# Refining a Helical Minibinder against an Lsr2 Family Protein

The target is an Lsr2 family DNA-binding protein from the Streptomyces griseus group.

Target sequence: MTTPPASSDRPADPTPVQTPPITVGALIAWAHAHTDRGIRRLGDQAHLALGQLRTHHHEEQELTKVAAEEAQLEERLAEVRARKAQLAPRRRTPARDYEPAAVRAWARENSIPVPAMGQIPAAVLTAWRERDAQGGAA

Starting binder sequence: SEEDEEEITLKEFKKIVYFVFAVFDEEMAEKMIKFIEEKGIDKVSEKEAKRLQEEFFKKFGPPPEAKYLESKTLEMIRELKKKKKKQ

Modelled complex:
Amino acid sequence: MTTPPASSDRPADPTPVQTPPITVGALIAWAHAHTDRGIRRLGDQAHLALGQLRTHHHEEQELTKVAAEEAQLEERLAEVRARKAQLAPRRRTPARDYEPAAVRAWARENSIPVPAMGQIPAAVLTAWRERDAQGGAA
Amino acid sequence: SEEDEEEITLKEFKKIVYFVFAVFDEEMAEKMIKFIEEKGIDKVSEKEAKRLQEEFFKKFGPPPEAKYLESKTLEMIRELKKKKKKQ
Repeated sequence: MTTPPASSDRPADPTPVQTPPITVGALIAWAHAHTDRGIRRLGDQAHLALGQLRTHHHEEQELTKVAAEEAQLEERLAEVRARKAQLAPRRRTPARDYEPAAVRAWARENSIPVPAMGQIPAAVLTAWRERDAQGGAA
Repeated sequence: SEEDEEEITLKEFKKIVYFVFAVFDEEMAEKMIKFIEEKGIDKVSEKEAKRLQEEFFKKFGPPPEAKYLESKTLEMIRELKKKKKKQ
């Protein structure tokens, strides 16, 4: 049992003159075949501009796909690393009585030179600890 | 002359084909690129590029704009070769 093919045969005859919208490709090809050099140049410029836009659009879509793949792989790697850390024997590290970032921030506020990276110098740690002892008299 | 026999890379040819064809029909552009890739060539002369486009259109049916697409592709190959010589 099949449905009827095309169901709409009603408003065929009094249809206004229909010029289907010209495609961009057909427009460019029409311009290329034109006798007027100015029209040929416009078609060439249009093709160039649209080609550049399509190239940029395509490259951005590919970058989005690759970035999405990268994010998925990074998430998976993080999950694997977390599981690995949970299964590894716990190693005892010496307790710190300071946060390195806090000590560096304090040193900057007090014009004490400290390396941006690496171990905090003992002199800086000593100064930081002594500021706490002085401020803690409450 | 030697200009007609100078070759461009496959990568360059595929970029030109996409640039020229995709404005007209992106599916056709992708089919042409796959057609080129299946040839297993590394470099293409203008003569070979013309032949490949003619073969493609014979196999898949030429669009109404086929002559324009062929002409524009060769024009862009020539422009690329000219740009390389200026460097």

All structures and outcomes here are computed, not measured: each effect comes from comparing how a structure prediction model rates the interface before and after a change.

## Trial 1: Phe19→Gln, Ala22→Gly, Glu65→Gln, Lys85→Arg

Two of these four mutations are in binder helix 1. Phe19 lies against the target's Leu48, Gly51 and Gln52, while Ala22 touches the target's Arg54 and forms a backbone hydrogen bond to it. Glu65, in a loop, rests on the target's Ala29. Lys85, in helix 4, has no steady contact.

The variant is predicted to bind about as well as the starting design, which remains the working design. Gln19 gives up Leu48 but gains contact and a hydrogen bond with the target's Thr55, and Gly22 nearly loses Arg54. Losses and gains may offset each other, though the combination cannot show which mutation does what.

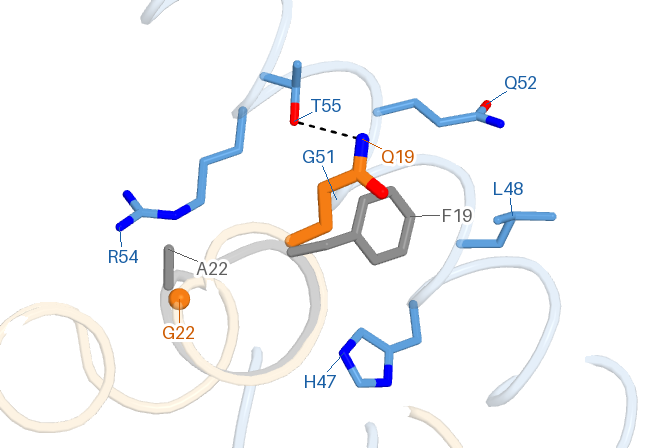
Close-up of Phe19→Gln and Ala22→Gly, with the old side chains gray, the new ones orange and target residues including Leu48, Gly51, Arg54 and Thr55 blue. Here and below, any dashes link polar atoms that lie close in one sampled model; the description keeps to bonds found in a majority of the models.

## Trial 2: Val20→Met

Val20, also in helix 1, forms a backbone hydrogen bond to the target's His47. This single mutation lengthens its side chain.

The calculation disfavors it, and Val20 stays. The model no longer places the interface with confidence, so there are no new contacts to read and the cause stays open.

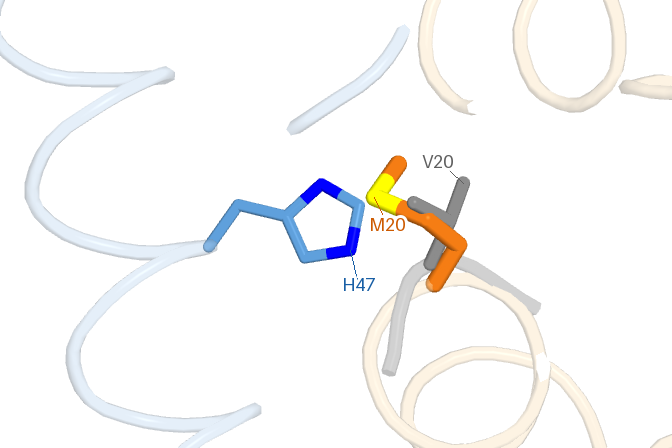
Close-up of Val20→Met, with the target's His47.

## Trial 3: Phe19→Met

Position 19 is mutated again, this time alone. Phe19 still touches the target's Leu48, Gly51 and Gln52.

The mutation is predicted to improve binding, and Met19 enters the working design. Met19 keeps Leu48 and Gly51 but loses Gln52. Nearby, Ala22 loses its backbone hydrogen bond to the target's Arg54, and Val23 loses its contact with the same residue. A shorter contact list does not explain a gain; it shows only that a flexible hydrophobic side chain is accepted here.

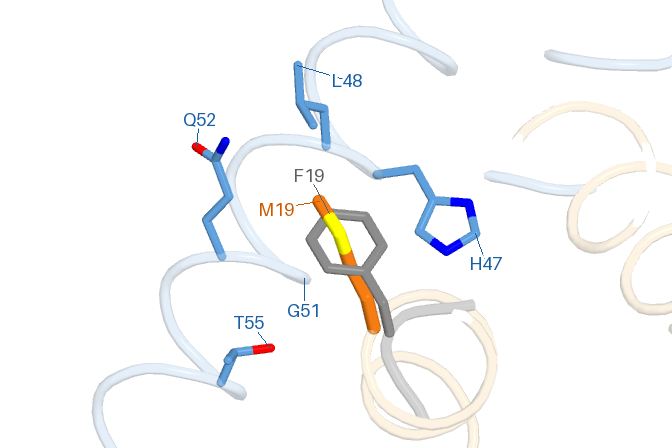
Close-up of Phe19→Met, with target residues including Leu48, Gly51 and Gln52.

## Trial 4: Val23→Met

Val23 is on helix 1, where it touches the target's His47 and Leu50. Methionine is longer and also hydrophobic.

This variant is predicted to bind worse, so Val23 is kept. Met23 reaches the target's Val24, Leu50 and Arg54 but loses His47. Elsewhere, Lys15 gains the target's Thr55 and Lys72 gains His47. More contacts do not mean a better prediction; the longer side chain may simply fit less well than compact valine.

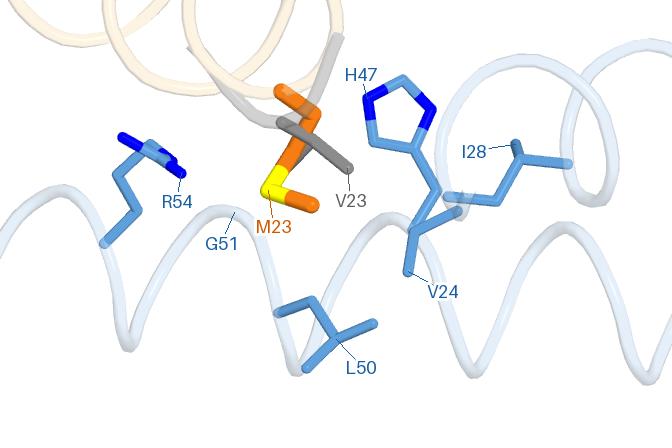
Close-up of Val23→Met, with target residues including Val24, His47, Leu50 and Arg54.

## Trial 5: Ala22→Tyr, Phe24→Asn, Glu30→Ser, Tyr68→Trp

Ala22 touches the target's Arg54. Phe24, further along helix 1, sits against the target's Gly25, Ile28 and His47. Glu30 in helix 2 lies at the edge of contact with His58. Tyr68 in helix 4 covers the target's Ile28, His32 and His47, and hydrogen-bonds to His47.

The calculation strongly disfavors the combination, and the working design is unchanged. No reliable interface is predicted. Replacing Phe24 with small, polar asparagine probably removes hydrophobic cover from Ile28, but the four effects cannot be separated.

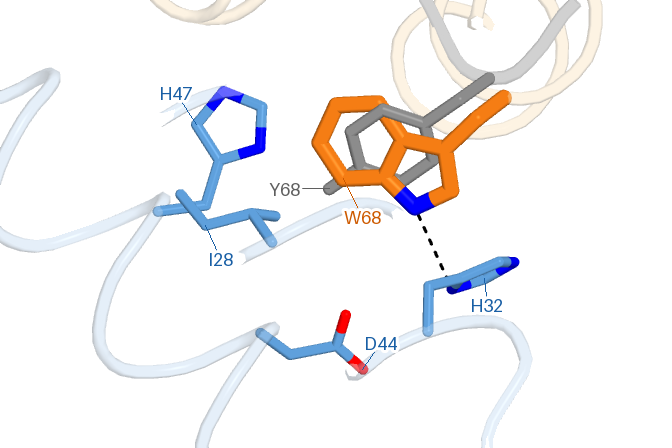
Close-up of Tyr68→Trp, with the target's Ile28, His32, Asp44 and His47.

## Trial 6: Phe24→Tyr

Here Phe24 is changed alone, to a residue that keeps the aromatic ring and adds a hydroxyl. The phenylalanine touches the target's Gly25, Ile28 and His47.

The variant is predicted to bind worse, and Phe24 stays. Tyr24 keeps Gly25 and His47 but loses Ile28, while Ala22 regains its backbone hydrogen bond to the target's Arg54. The added polar group likely suits this hydrophobic contact poorly.

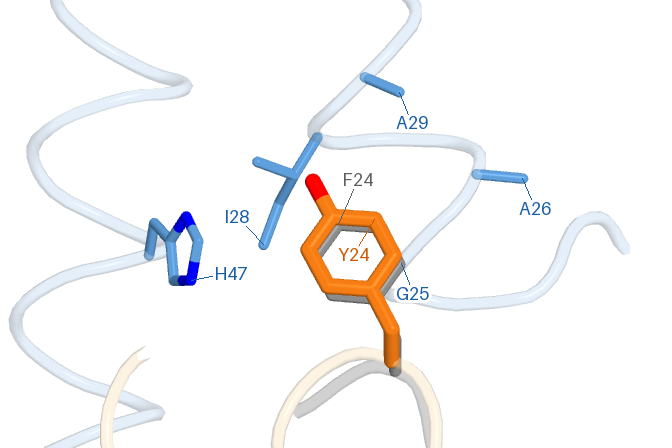
Close-up of Phe24→Tyr, with target residues including Gly25, Ile28 and His47.

## Trial 7: Ala22→Pro, Glu65→Ala, Tyr68→Phe, Lys72→Arg

Ala22 touches the target's Arg54 and Glu65 touches Ala29. Tyr68 covers Ile28, His32 and His47, with a hydrogen bond to His47. Lys72, one turn further along helix 4, forms a salt bridge with the target's Asp44.

This set is predicted to bind much worse and is not adopted. The interface is no longer placed with confidence. Proline fits poorly inside a helix, so Pro22 is a plausible contributor, but its share is not isolated.

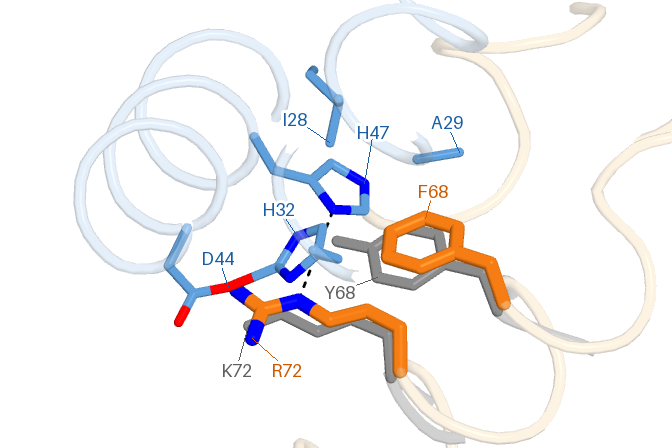
Close-up of Tyr68→Phe and Lys72→Arg, with target residues including Ile28, His32, Asp44 and His47.

## Trial 8: Lys15→Arg, Glu70→Met

Lys15, early in helix 1, only grazes the target's Thr55. Glu70, in helix 4, has no steady target contact.

The calculation favors the pair, and both mutations join the working design. Arg15 now lies against Thr55 and forms a salt bridge with the target's Glu59, and Val23 regains Arg54. The new pairing of opposite charges is a likely source of the gain, although Met70, still without a contact, was not tested separately.

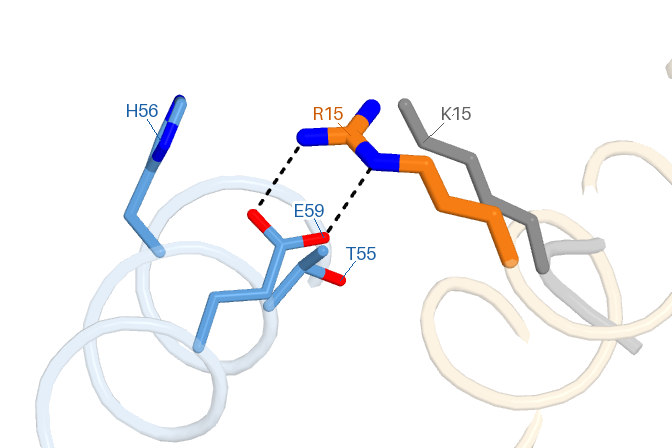
Close-up of Lys15→Arg, with the target's Thr55, His56 and Glu59.

## Trial 9: Lys82→Arg

Lys82 is near the end of helix 4 and has no steady contact with the target. The mutation preserves its positive charge.

The prediction is essentially unchanged, and Lys82 is retained. Arg82 makes no steady contact either, which fits a conservative swap away from the interface.

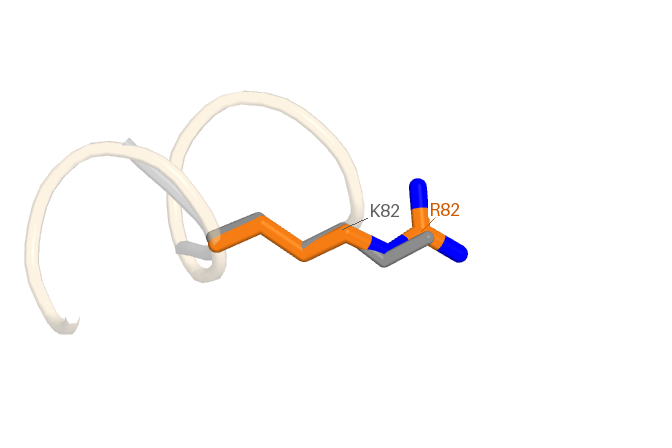
Close-up of Lys82→Arg, with no target residue close enough to be drawn.

## Trial 10: Tyr18→Trp, Met19→Gln, Asp42→Lys, Lys83→Glu

Tyr18, in helix 1, touches the target's Arg54, Thr55 and His58. Met19 now touches Gly51 and Gln52. Asp42, in a loop, and Lys83, in helix 4, have no steady target contact, and both mutations reverse a charge.

The combination is predicted to bind worse and is set aside. Trp18 keeps Thr55 and His58, and its side chain hydrogen-bonds to the backbone of the target's Arg54. Gln19 keeps both of its neighbors. The contacts therefore do not explain the decline.

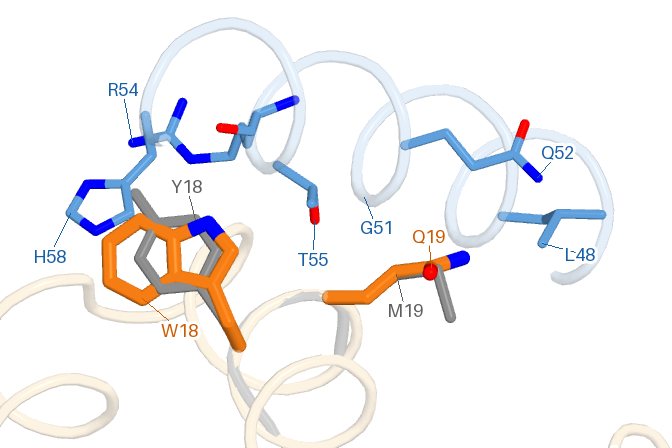
Close-up of Tyr18→Trp and Met19→Gln, with target residues including Gly51, Gln52, Arg54, Thr55 and His58.

## Trial 11: Met19→Ala, Ala22→Ile, Glu30→Asp, Glu65→Asp

Met19 touches the target's Gly51 and Gln52. Ala22, Glu30 and Glu65 make only slight contact, with the target's Arg54, His58 and Ala29 respectively.

The calculation disfavors this set by a large margin, and none of it is kept. Ala19 loses Gln52, Asp30 loses His58, and Asp65 is little changed. Ile22 gains a firmer contact with Arg54, but Tyr18 and Val23 both lose theirs. The small alanine at position 19 may leave the surface undercovered, though the trial does not isolate it.

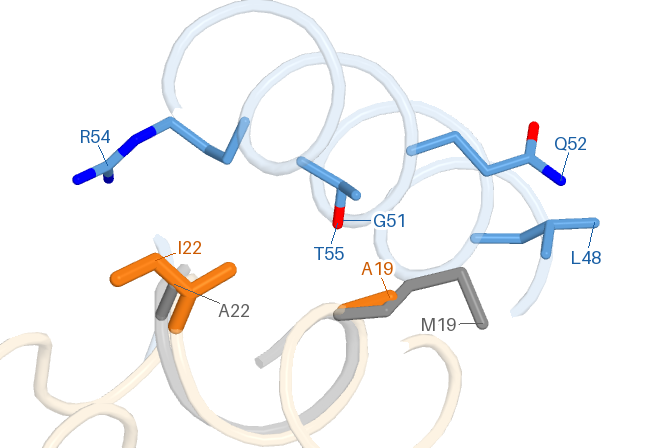
Close-up of Met19→Ala and Ala22→Ile, with target residues including Gly51, Gln52 and Arg54.

## Trial 12: Met19→Glu, Phe24→Leu, Glu26→Gln, Leu69→Tyr

Met19 touches the target's Gly51 and Gln52, and Phe24 touches Gly25, Ile28 and His47. Glu26, at the start of helix 2, forms a salt bridge with the target's Arg54. Leu69, in helix 4, lies at the margin of His47.

Binding is predicted to be much worse, and the working design stands. No trustworthy interface remains to be read. Neutral glutamine cannot form the salt bridge that Glu26 makes, which may contribute alongside the other three mutations.

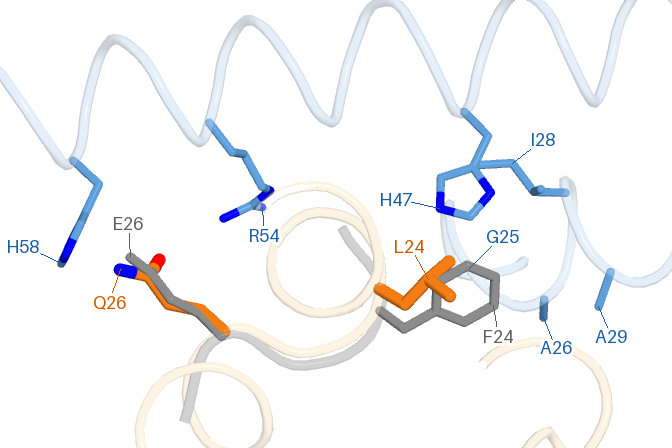
Close-up of Phe24→Leu and Glu26→Gln, the variant laid onto the earlier design's pose, with target residues including Gly25, Ile28, His47 and Arg54.

## Trial 13: Ala22→Thr, Glu30→Gln, Tyr68→Phe, Leu69→Ile

Ala22, Glu30 and Leu69 have slight contacts with the target's Arg54, His58 and His47. Tyr68 is more deeply engaged, touching Ile28, His32 and His47 and hydrogen-bonding to His47.

The set is strongly disfavored by the calculation and goes no further. Again the model gives no dependable interface. Phe68 lacks the hydroxyl needed for tyrosine's hydrogen bond, a possible part of the loss that this combination cannot confirm.

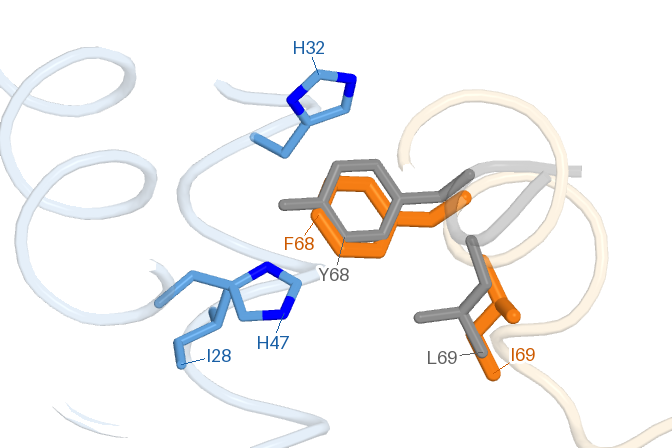
Close-up of Tyr68→Phe and Leu69→Ile, with the target's Ile28, His32 and His47.

## Trial 14: Ala22→Val, Glu46→Ala, Glu54→Arg, Met76→Gln

Ala22 makes slight contact with the target's Arg54. The binder's Glu46 and Glu54, both in helix 3, have no steady target contact. Met76, in helix 4, touches the target's Leu48.

The combination is predicted to bind better, and all four mutations are adopted. Val22 rests more firmly on the target's Arg54, while Tyr18 and Val23 lose that residue. Gln76 still reaches Leu48. Valine's larger hydrophobic surface may help, but the gain belongs to the set.

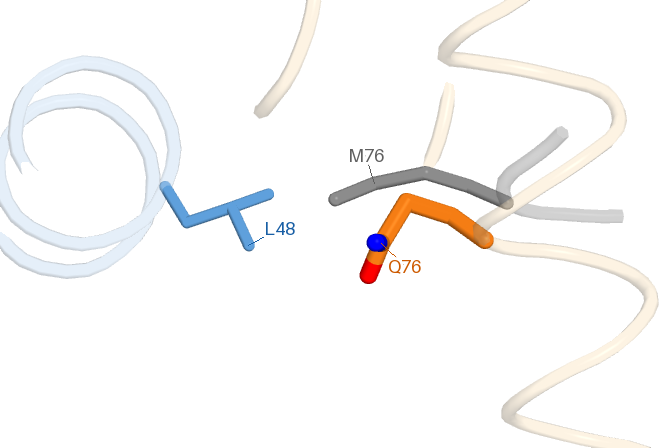
Close-up of Met76→Gln, with the target's Leu48.

## Trial 15: Val20→Met, Asp25→Ser, Glu65→Met, Lys81→Val

Val20→Met returns, now in a changed background and with three companions. Val20 makes its backbone hydrogen bond to the target's His47, and Glu65 only skims Ala29. Asp25, in a loop, and Lys81, in helix 4, have no steady target contact.

This variant is favored by the calculation, and its four mutations enter the working design. Met20 keeps the backbone hydrogen bond and adds contact with Leu48. Met65 covers the target's Ala29 and His32. Met19 regains Leu48 and Tyr68 gains a hydrogen bond to Asp44, while Gln76 loses Leu48. The added hydrophobic contact probably helps, without showing which mutation matters most.

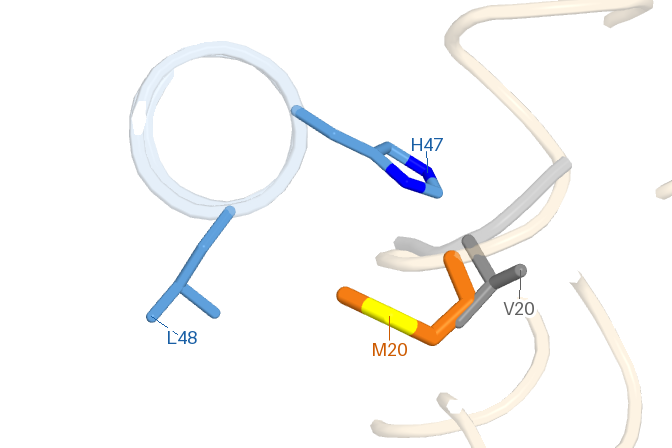
Close-up of Val20→Met, with the target's His47 and Leu48.

## Trial 16: Lys34→Glu, Lys82→Arg

Lys34, in helix 2, and Lys82, in helix 4, both lack steady target contacts. The first mutation reverses a charge; the second preserves one.

The variant is predicted to bind about equally well, and neither mutation is adopted. Both new residues remain without steady contacts, consistent with the small effect.

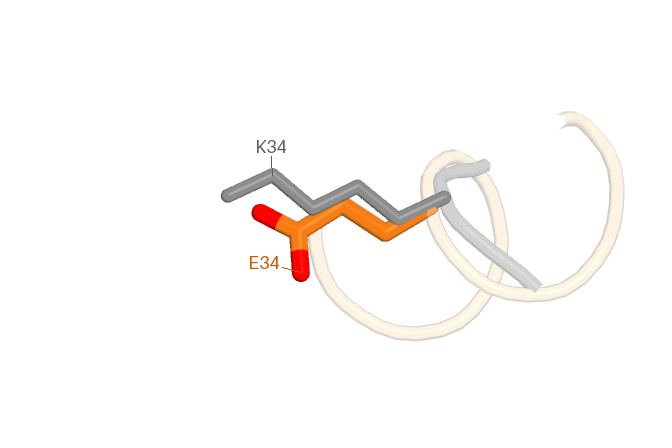
Close-up of Lys34→Glu, with no target residue close enough to be drawn.

## Trial 17: Arg15→Lys, Tyr18→Trp, Met28→Arg, Met65→Gln

Arg15 touches the target's Thr55 and forms a salt bridge with Glu59. Tyr18 touches Thr55 and His58, and Met65 covers Ala29 and His32. Met28, in helix 2, has no steady target contact.

The set is predicted to bind much worse, and the working design is kept. Lys15 has only slight contact with Thr55 and Glu59, Gln65 retains a trace of Ala29, and Met19 loses Leu48. Trp18 keeps both of its neighbors, and Arg28 gains none. The lost salt bridge and reduced hydrophobic cover are likely contributors, though not separable.

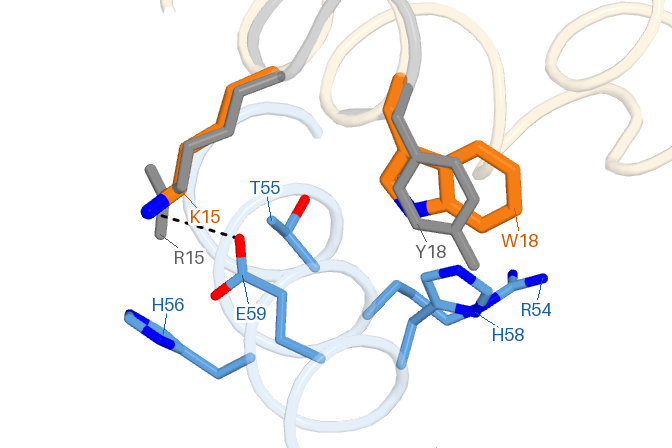
Close-up of Arg15→Lys and Tyr18→Trp, with target residues including Thr55, His58 and Glu59.

## The final design

The design standing after trial 15 is the overall best, and it is predicted to bind much better than the starting design.

Final binder sequence: SEEDEEEITLKEFKRIVYMMFVVFSEEMAEKMIKFIEEKGIDKVSAKEAKRLQREFFKKFGPPPMAKYLMSKTLEQIRELVKKKKKQ

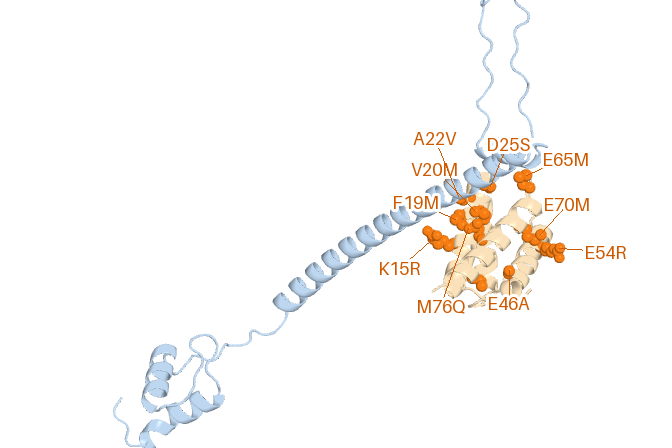
The whole final complex, with the target pale blue, the binder pale orange and the side chains that differ from the start shown as orange spheres.

## What this target wants from a binder

The predictions favor a helix 1 that presents a mostly hydrophobic face to the target. Position 24 is best left as phenylalanine, against Gly25, Ile28 and His47: tyrosine alone is worse, and sets containing asparagine or leucine fare much worse. Position 23 favors compact valine over methionine. Position 19 favors methionine over phenylalanine, and the sets that replace that methionine with glutamine, alanine or glutamate all decline.

Some preferences depend on context. Methionine at position 20 is disfavored alone in the starting design, yet belongs to a favored set later. Valine at position 22 and methionine at position 65 also arrive in favored sets, so their individual value is likely but unproven.

Charge matters at the edges. Arginine at position 15 can pair with the target's Glu59, Glu26 with Arg54, and Lys72 with Asp44. Tyr68 combines broad contact with hydrogen bonding, and every set that replaces it fares much worse, though never in isolation.

The predictions advise against polar side chains in the hydrophobic contact at position 24, proline within helix 1, and casual changes to the charged pairs or Tyr68. Changes at positions 34 and 82, away from the target, appear to matter little.